User: What is the target?

Model: It is a BppU N-terminal domain-containing protein from Sphingobium jiangsuense, possibly just one domain of it.

User: Where does the binder sit? Here are the sequences.

Target: MRTERMDIRVYRNADYCEDWQLNDNIGAPIDLTGCTLDLKIRANAGQGSIVAAATIDLHDPENGIFTVTIDGASLSSVAGAGEIIRLAYDLRVTYPDGIQAIPVAGHIILTPGVTY

Starting 72-residue minibinder: SDPIIEALRKGDYKLFWELLKERAKEAEEKGEKGKKELSKFYKEIYKEMKENGISKELKSEFLNYVITLTPR

The two are predicted to dock like this:
């Protein structure tokens, strides 16, 4: 299994916003034209309701480049506001023929904020 | 025709994976030219999978093998 394990730090009082790129396993960009990308966040993998979903902007599909945005405010319902909370996430790519892959998975490290 | 494609067509998936992984090691050793050739070949493999009614499970396994996140 080739799923990349990567944790994302998100502050409750701020947003995460980063460009990601998918390559093939020898370094060439993947053409994501016609693909759908989803990133969903849950308290635990495979259980319960979706806590939040990232906004994904596939602005350069031919080079496999997209922006992942996770609003800290979208996680406001998560209990433990004074604690560091780990939430499960993965990125799912759906090809035009409906075949799905999970190239990235990990945890959202939800971190308490001060300025609010 | 390519032995990897022939293994796929015959449903010999153990051989398919063995040959593909060996081809990937060879491509790494050949540098940029070999890597570009293998990247192009990955597209040919997926096209072959679509045309031959290969199971969605094998297609998904193949995509998970090929697709990675670019190092940050």
């Amino acid at each position: 299994m080739r799923t990349e394990r990567m944790d994302i730090r998100v502050y409750r009082n701020a947003d995460y916003c980063e460009d990601w790129q998918l390559n093939d396993n020898i370094g060439a960009p993947i053409d994501l034209t016609g693909c759908t990308l989803d990133l969903k966040i849950r308290a635990n993998a495979g259980q319960g309701s979706i806590v939040a979903a990232a906004t994904i902007d596939l602005h350069d599909p031919e080079n496999g480049i997209f922006t992942v945005t996770i609003d800290g405010a979208s996680l406001s319902s998560v209990a433990g506001a004074g604690e560091i909370i780990r939430l499960a996430y993965d990125l799912r790519v759906t090809y035009p023929d409906g075949i799905q892959a999970i190239p990235v998975a990990g945890h959202i490290i939800l971190t308490p904020g001060v300025t609010y | 025709s390519d032995p990897i494609i022939e293994a796929l067509r015959k449903g010999d998936y153990k051989l398919f994976w063995e040959l593909l992984k060996e081809r990937a090691k060879e491509a790494e050793e050949k540098g940029e030219k070999g890597k570009k050739e293998l990247s192009k070949f990955y597209k040919e493999i997926y096209k072959e999978m679509k045309e031959n009614g290969i199971s969605k499970e094998l297609k998904s396994e193949f995509l998970n093998y090929v697709i990675t996140l670019t190092p940050r």

Model: A short binder strand pairs with the target strand around Q21 and N23, while its helices cover target D24 to I26 and Y95 to I102. All structures and binding effects here are computed, not measured. Each design modifies the best binder so far, the incumbent.

User: Binder K35 and L38 rest on target I26, Y42 on target D24 and N25, and L69 on target M6, W20, L22 and V104. Is the target predicted to be bound less tightly after K35M+L38A+Y42N+L69M?

Model: Yes, far less tightly, so the start remains the incumbent. No reliable pose emerges. Shrinking L38 and Y42 may strip cover from the target loop, though no change is isolated.

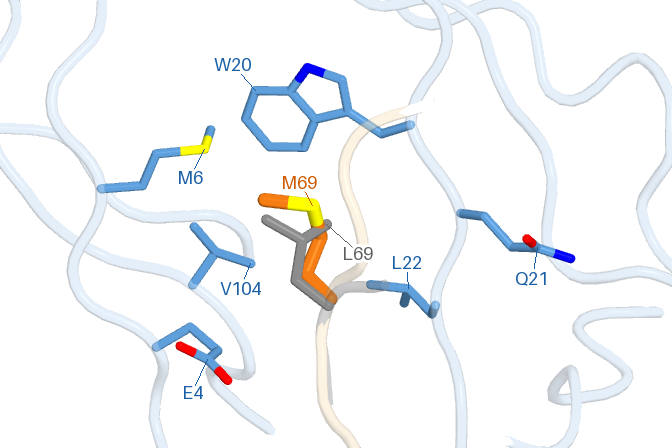
L69M beside target M6, W20, L22 and V104, with the old side chain gray, the new one orange and the target's residues blue. Only one of the repeated predictions is pictured each time, with dashes for its possible hydrogen bonds; only those that persist from model to model count as bonds in the text.

User: Binder K56 grazes target I99, N64 meets target A101 and the I102 backbone, and I67 lies against target L22, Y95 and P103. True or false: with K56H+N64E+I67K, predicted binding falls below the incumbent's.

Model: True, far below. The pose is uncertain, but a charged lysine plausibly suits I67's greasy surroundings poorly.

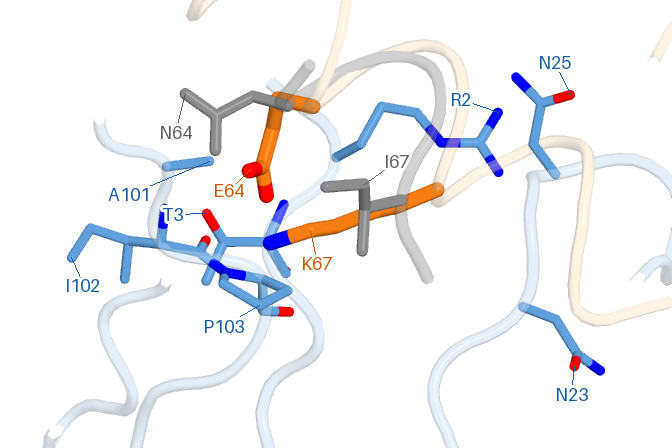
N64E and I67K, overlaid on the earlier pose, near target N23, A101, I102 and P103.

User: Binder S39 hydrogen-bonds to target D24, and K59 leans on target I99. Following S39I+K59Y, how does predicted binding compare with the incumbent's?

Model: It is much worse, with no dependable pose. Isoleucine cannot hydrogen-bond to the aspartate, which may be part of the cost.

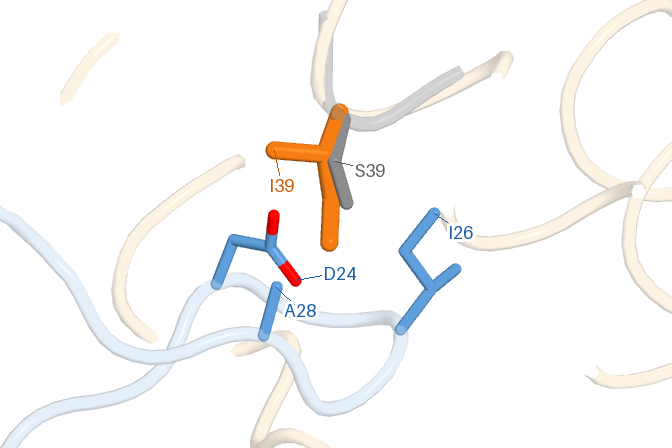
S39I, overlaid on the earlier pose, near target D24, I26 and A28.

User: Binder A24 has no steady contact, Y46 touches target Y95 and hydrogen-bonds to target D97, and K59 touches target I99. Explain briefly how A24R+Y46L+K59Q alters modelled binding.

Model: It boosts binding, and this becomes the incumbent. Binder R24 reaches target N25 and hydrogen-bonds to its backbone, Q59 stays on target I99, and L46 loses contact. Binder E28 now meets target I26, and binder K50 forms a salt bridge with target D97. These additions may outweigh the lost tyrosine contacts.

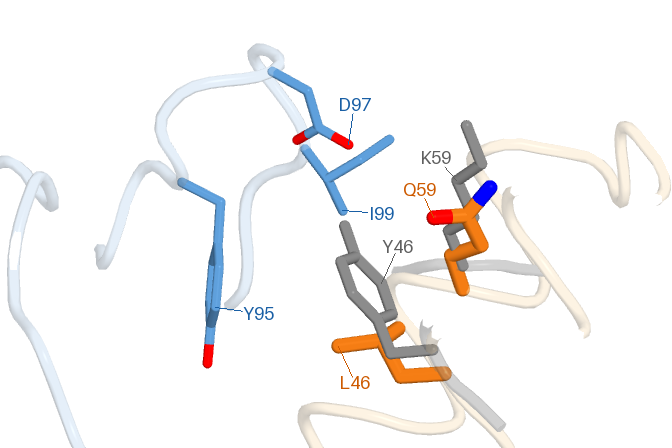
Y46L and K59Q with target Y95, D97 and I99.

User: Binder W17 and E61 lack steady contacts, L38 touches target I26, and S39 bonds to target D24. Is predicted binding impaired by W17Y+L38M+S39Y+E61D?

Model: Yes, severely. Binder M38 keeps target I26 and D61 brushes target M1, but Y39 only skims target D24, P29 and D31. The ring seems a poor substitute for serine's short hydrogen bond.

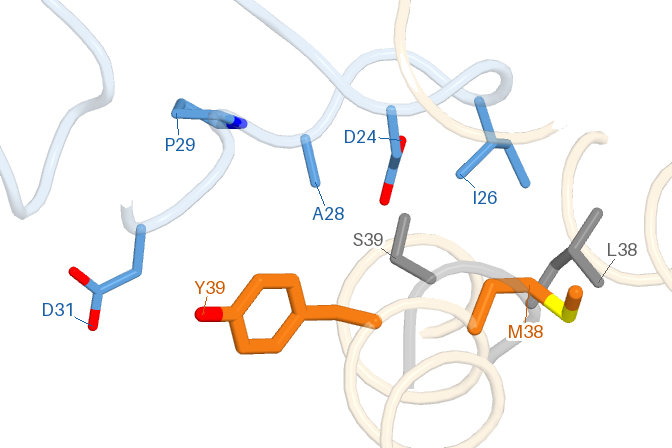
S39Y and L38M with target D24, I26, P29 and D31.

User: Binder R24 holds target N25, S60 bonds to the target Q100 backbone, and V66 rests on target D24 with a backbone bond to N25. Up, down or flat: how does R24S+S60F+V66Y affect predicted binding?

Model: Sharply down. Binder F60 lies on target Q100 and A101, and Y66 adds target I30, but S24 reaches nothing and the binder's tail loosens from target Q21 and E18. Extra bulk apparently cannot replace the lost polar contacts.

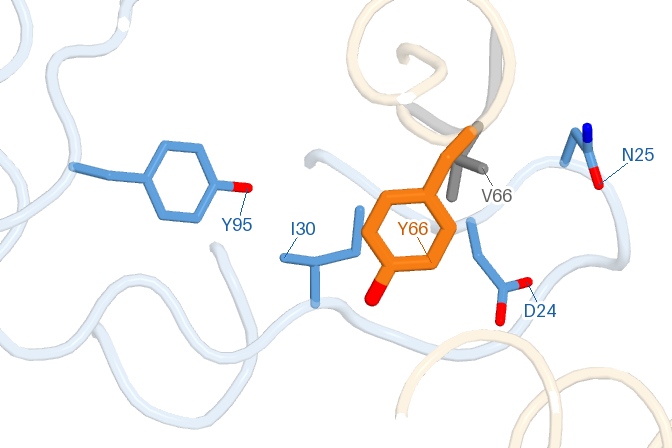
V66Y with target D24, N25, I30 and Y95.

User: Binder S39 hydrogen-bonds to target D24, and Y42 to target N25. Is the target expected to be bound less tightly after S39N+Y42F?

Model: Yes, much less tightly, and the binder cannot be placed with confidence. Both changes remove a hydroxyl aimed at this polar stretch, so either could be responsible.

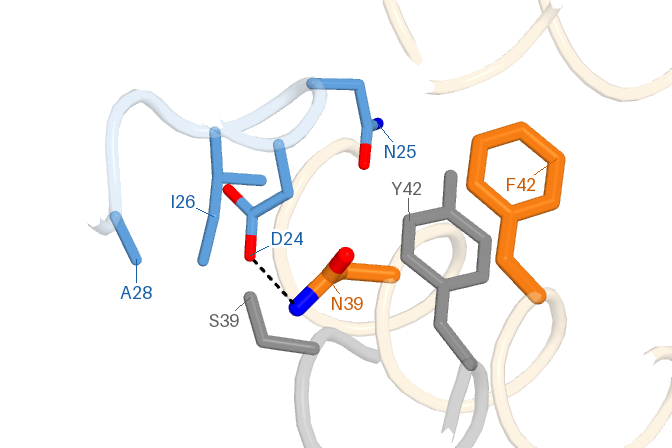
S39N and Y42F with target D24, N25 and I26.

User: Binder K21 has no steady contact, R24 holds target N25, I67 touches target L22, I30 and P103, and L69 touches target M6, W20 and V104. True or false: K21P+R24E+I67M+L69N binds less well than the incumbent in the model.

Model: True, by a wide margin, and no trustworthy pose appears. Proline may disrupt its helix, and asparagine is probably too polar for L69's hydrophobic patch.

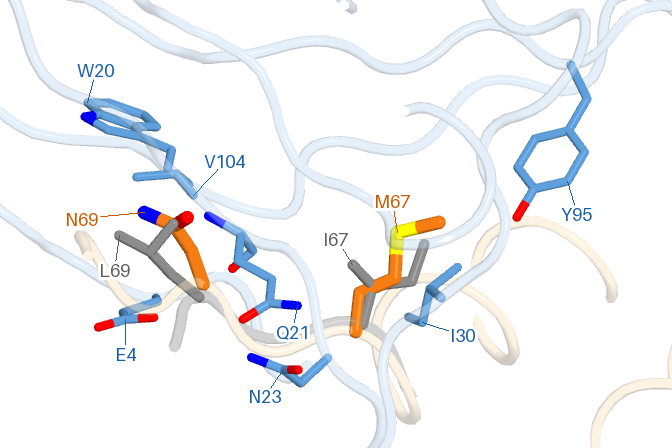
L69N and I67M with target W20, I30, Y95 and V104.

User: Binder T70 bonds to target Q21 and N23, while R72 meets target Y16 and W20 and forms a salt bridge with E18. Following T70G+R72Q, how does modelled binding compare?

Model: It is better, making this the incumbent. Binder G70 keeps just the backbone pairing with target Q21, and Q72 settles on target M6. The old side chains appear dispensable, but the contacts don't explain the gain.

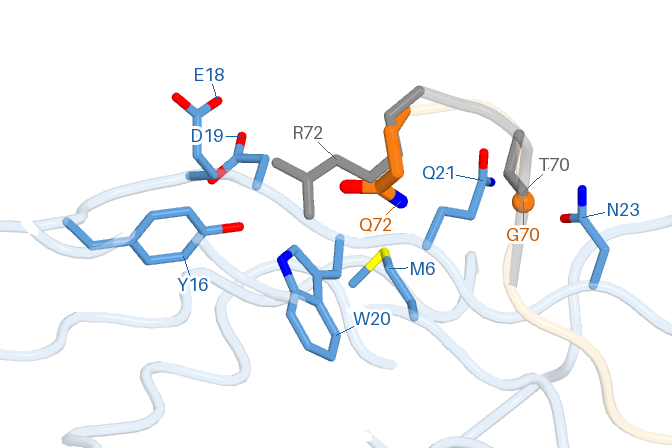
R72Q and T70G with target M6, E18, W20 and Q21.

User: Binder G34, E44 and L46 lack steady contacts, while T68 bonds to target E4 and pairs with the N23 backbone. What does G34A+E44R+L46Y+T68V do to predicted binding?

Model: It boosts binding, and all four changes enter the incumbent. The restored Y46 touches target Y95 and bonds to D97. Binder V68 gives up target E4 but keeps the pairing and rests on N23 and N25. Binder A34 and R44 make no steady contact. Alanine favors helices and valine strands, so a steadier fold may contribute.

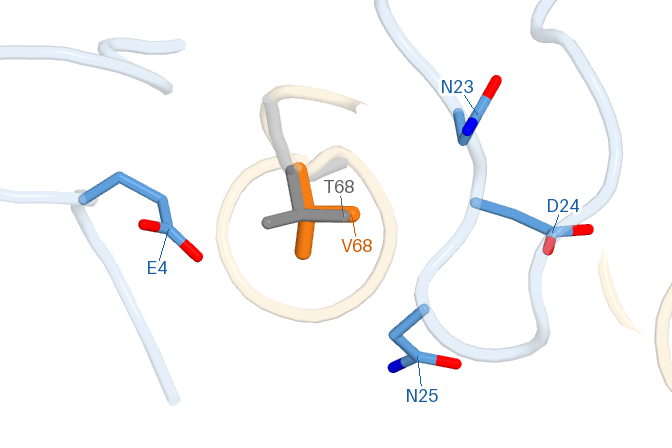
T68V with target E4, N23 and N25.

User: Binder E28 and L38 flank target I26, and L69 sits on target M6, W20 and V104. Is predicted binding impaired by E28K+L38R+L69I?

Model: Yes, heavily, leaving no convincing pose. Added positive charge around target I26 could be at fault, as could isoleucine's different branching at binder position 69.

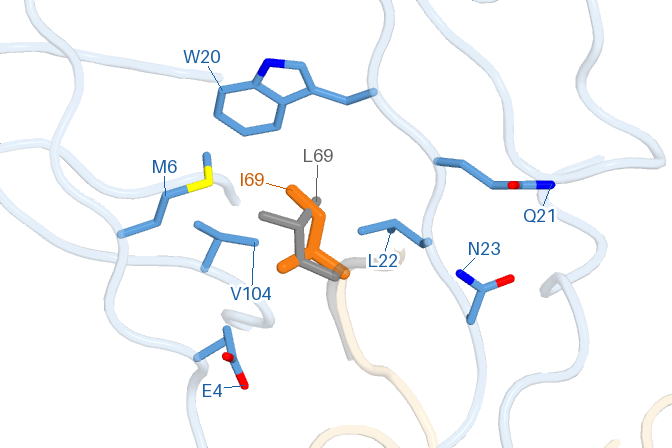
L69I with target M6, W20, L22 and V104.

User: Binder R24 bonds to the target N25 backbone, and L69 covers target M6, W20 and V104. Up, down or flat: what is predicted for R24E+L69M?

Model: Steeply down. Binder M69 keeps those partners and adds target E4. Binder E24 still bonds to target N25, but Y42 and Y65 no longer do. Glutamate may disturb that network near the acidic target D24, though methionine's share is unknown.

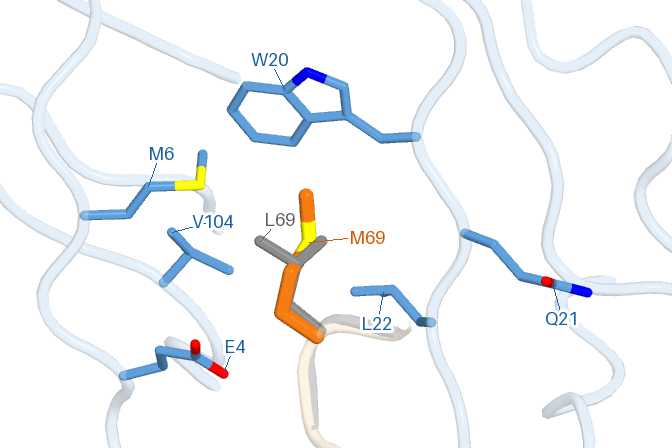
L69M with target E4, M6, W20 and V104.

User: Binder K56 lies on target I99, S60 bonds to the target Q100 backbone, and L69 occupies the target W20 patch. Will the modelled hold on the target be looser after K56F+S60T+L69E?

Model: Yes, far looser, with the pose unresolved. Burying glutamate among hydrophobic residues, close to target E4, is a likely penalty.

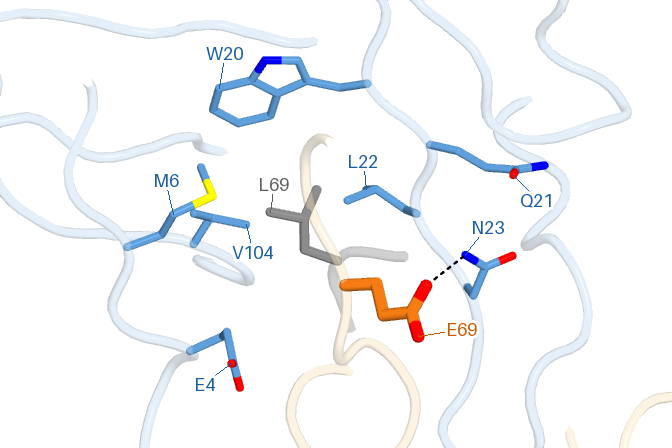
L69E with target E4, M6, W20 and V104.

User: Binder R24 holds target N25, V68 pairs with target N23, and L69 touches target M6, W20 and V104. True or false: R24A+V68T+L69P is predicted to bind less well than the incumbent.

Model: True, far less well. Binder T68 keeps the pairing, but A24 loses target N25, and P69 touches target E4 and V104 while leaving M6 and W20. Both residues probably lack the reach, and proline also fits strands poorly.

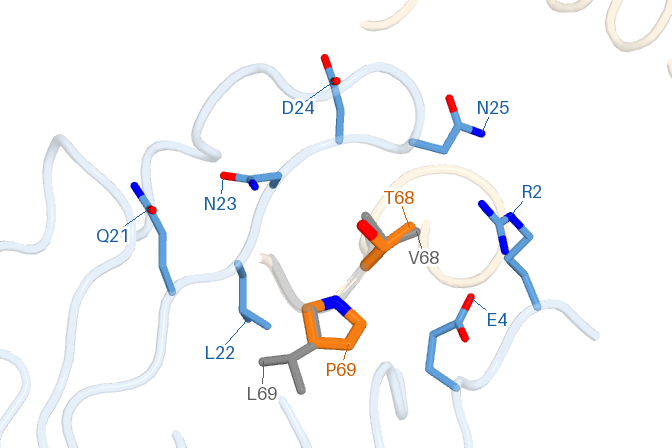
V68T and L69P with target E4, L22, N23 and N25.

User: Binder L38 touches target I26, Y42 bonds to target N25, and I67 nestles among target L22, I30, Y95 and P103. Following L38N+Y42F+I67L, how does computed binding compare?

Model: It is much worse. Binder N38 still meets target I26, but F42 cannot bond to target N25, and binder S39 loses its bond to target D24. Binder L67 touches only target I30 and V93, suggesting that shape matters there as well as greasiness.

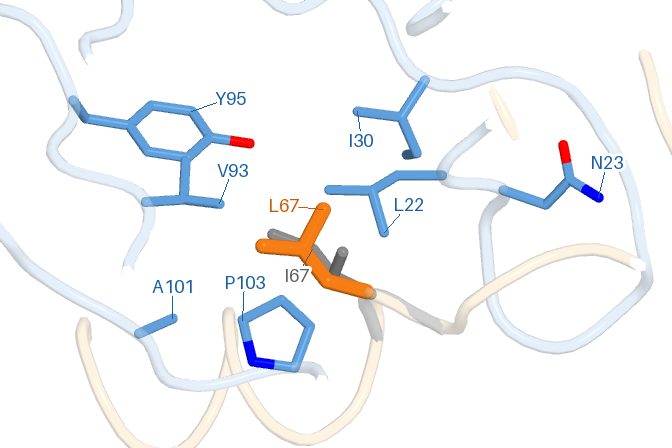
I67L with target L22, I30, V93, Y95 and P103.

User: Binder A27 brushes target I26, and Q72 now only grazes target M6, D19, W20 and Q21. Explain briefly how A27E+Q72A alters expected binding.

Model: It erodes binding. Binder E27 has no steady contact, and A72 just skims target D19. Such faint contacts explain little of the decline.

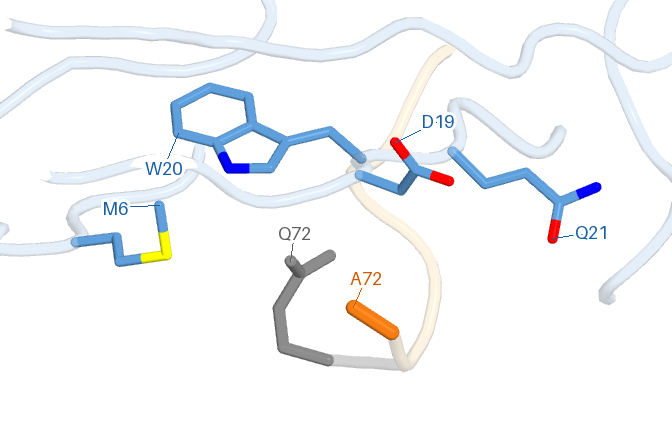
Q72A with target M6, D19, W20 and Q21.

User: Binder S60 bonds to the target Q100 backbone, and I67 touches target L22, I30, Y95 and P103. Is predicted binding impaired by S60A+I67V?

Model: Yes, impaired. Binder A60 loses the hydrogen bond, and V67 keeps target L22 and I30 but not Y95 or P103. Trimming both side chains probably loosens the fit.

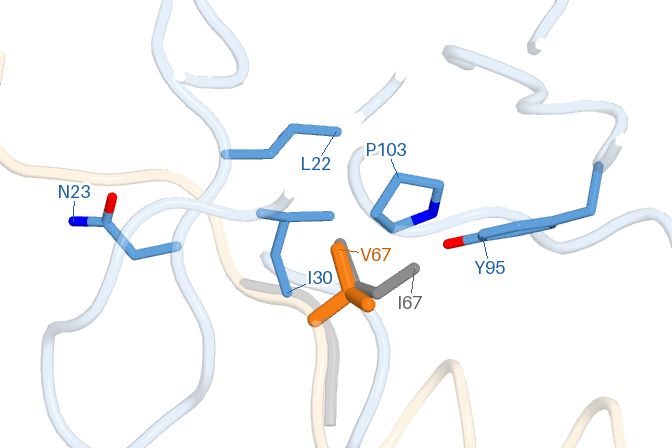
I67V with target L22, I30, Y95 and P103.

User: Binder Y42 and V66 both rest on target D24 and bond to N25. Up, down or flat: how does Y42D+V66S affect modelled binding?

Model: Far down, without a credible pose. Both replacements offer less surface, and the new aspartate may repel target D24.

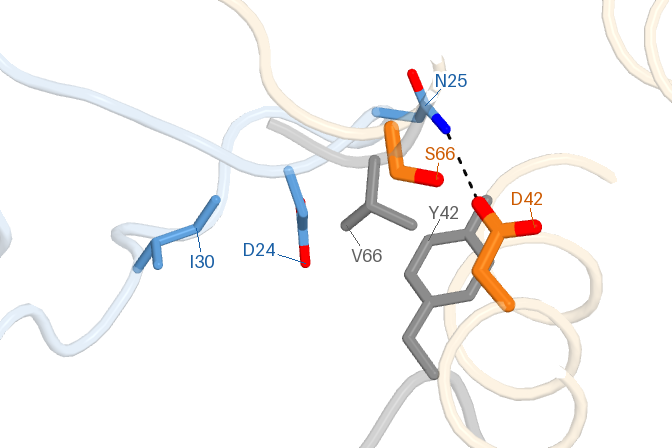
V66S and Y42D with target D24, N25 and I30.

User: Binder K35 touches target I26, K50 forms a salt bridge with target D97, and S60 bonds to the target Q100 backbone. Is the target predicted to be bound less tightly after K35L+K50L+S60G?

Model: Yes, far less tightly. Binder L35 keeps target I26, L50 touches target D97 without charge pairing, and G60 merely grazes target I99. The lost polar links are likely causes, and glycine may also weaken the helix.

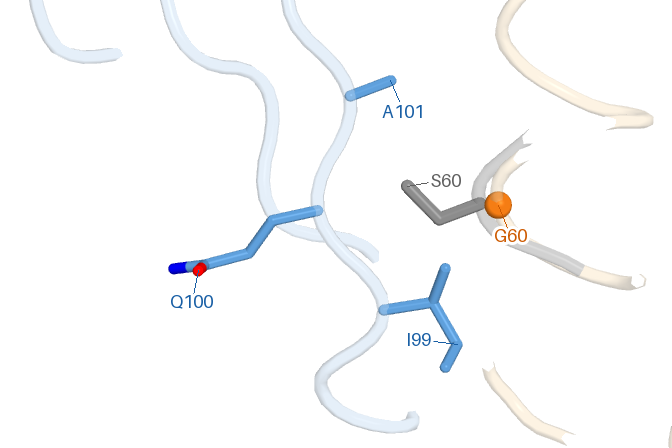
S60G with target I99, Q100 and A101.

User: Which design is best overall?

Model: The one carrying A24R+G34A+E44R+K59Q+T68V+T70G+R72Q, with Y46 restored. It is predicted to bind far better than the start, with a confidently modelled interface.

Final binder: SDPIIEALRKGDYKLFWELLKERRKEAEEKGEKAKKELSKFYKRIYKEMKENGISKELQSEFLNYVIVLGPQ

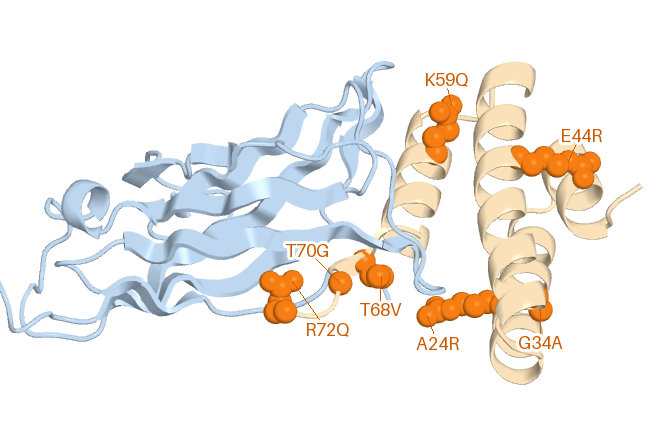
The final complex, with the target pale blue, the binder pale orange and side chains that differ from the start as orange spheres.

User: What does this target want from a binder?

Model: Changes always came in groups, so single-position preferences are inferences. The predictions favor backbone pairing from binder positions 66, 68 and 70 to target N25, N23 and Q21. Between them belong hydrophobic side chains of particular shape: isoleucine at 67 against target L22, I30, Y95 and P103, and leucine at 69 against target M6, W20 and V104. Every design replacing either fares worse.

Around target D24 to I26, they favor binder R24, S39 and Y42 for hydrogen bonds, with L38 and V66 for packing. Along target Y95 to I102, they favor the small hydroxyl of binder S60, the positive charge of K50 and the backbone-directed amide of N64. Binder Y46 fits there but seems optional, as do the original side chains at 70 and 72.

They disfavor charged or polar residues at binder 67 and 69, proline in the strand, acids at 24 or 42, bulk at 39 or 60, and loss of the hydroxyls at 39, 42 and 60.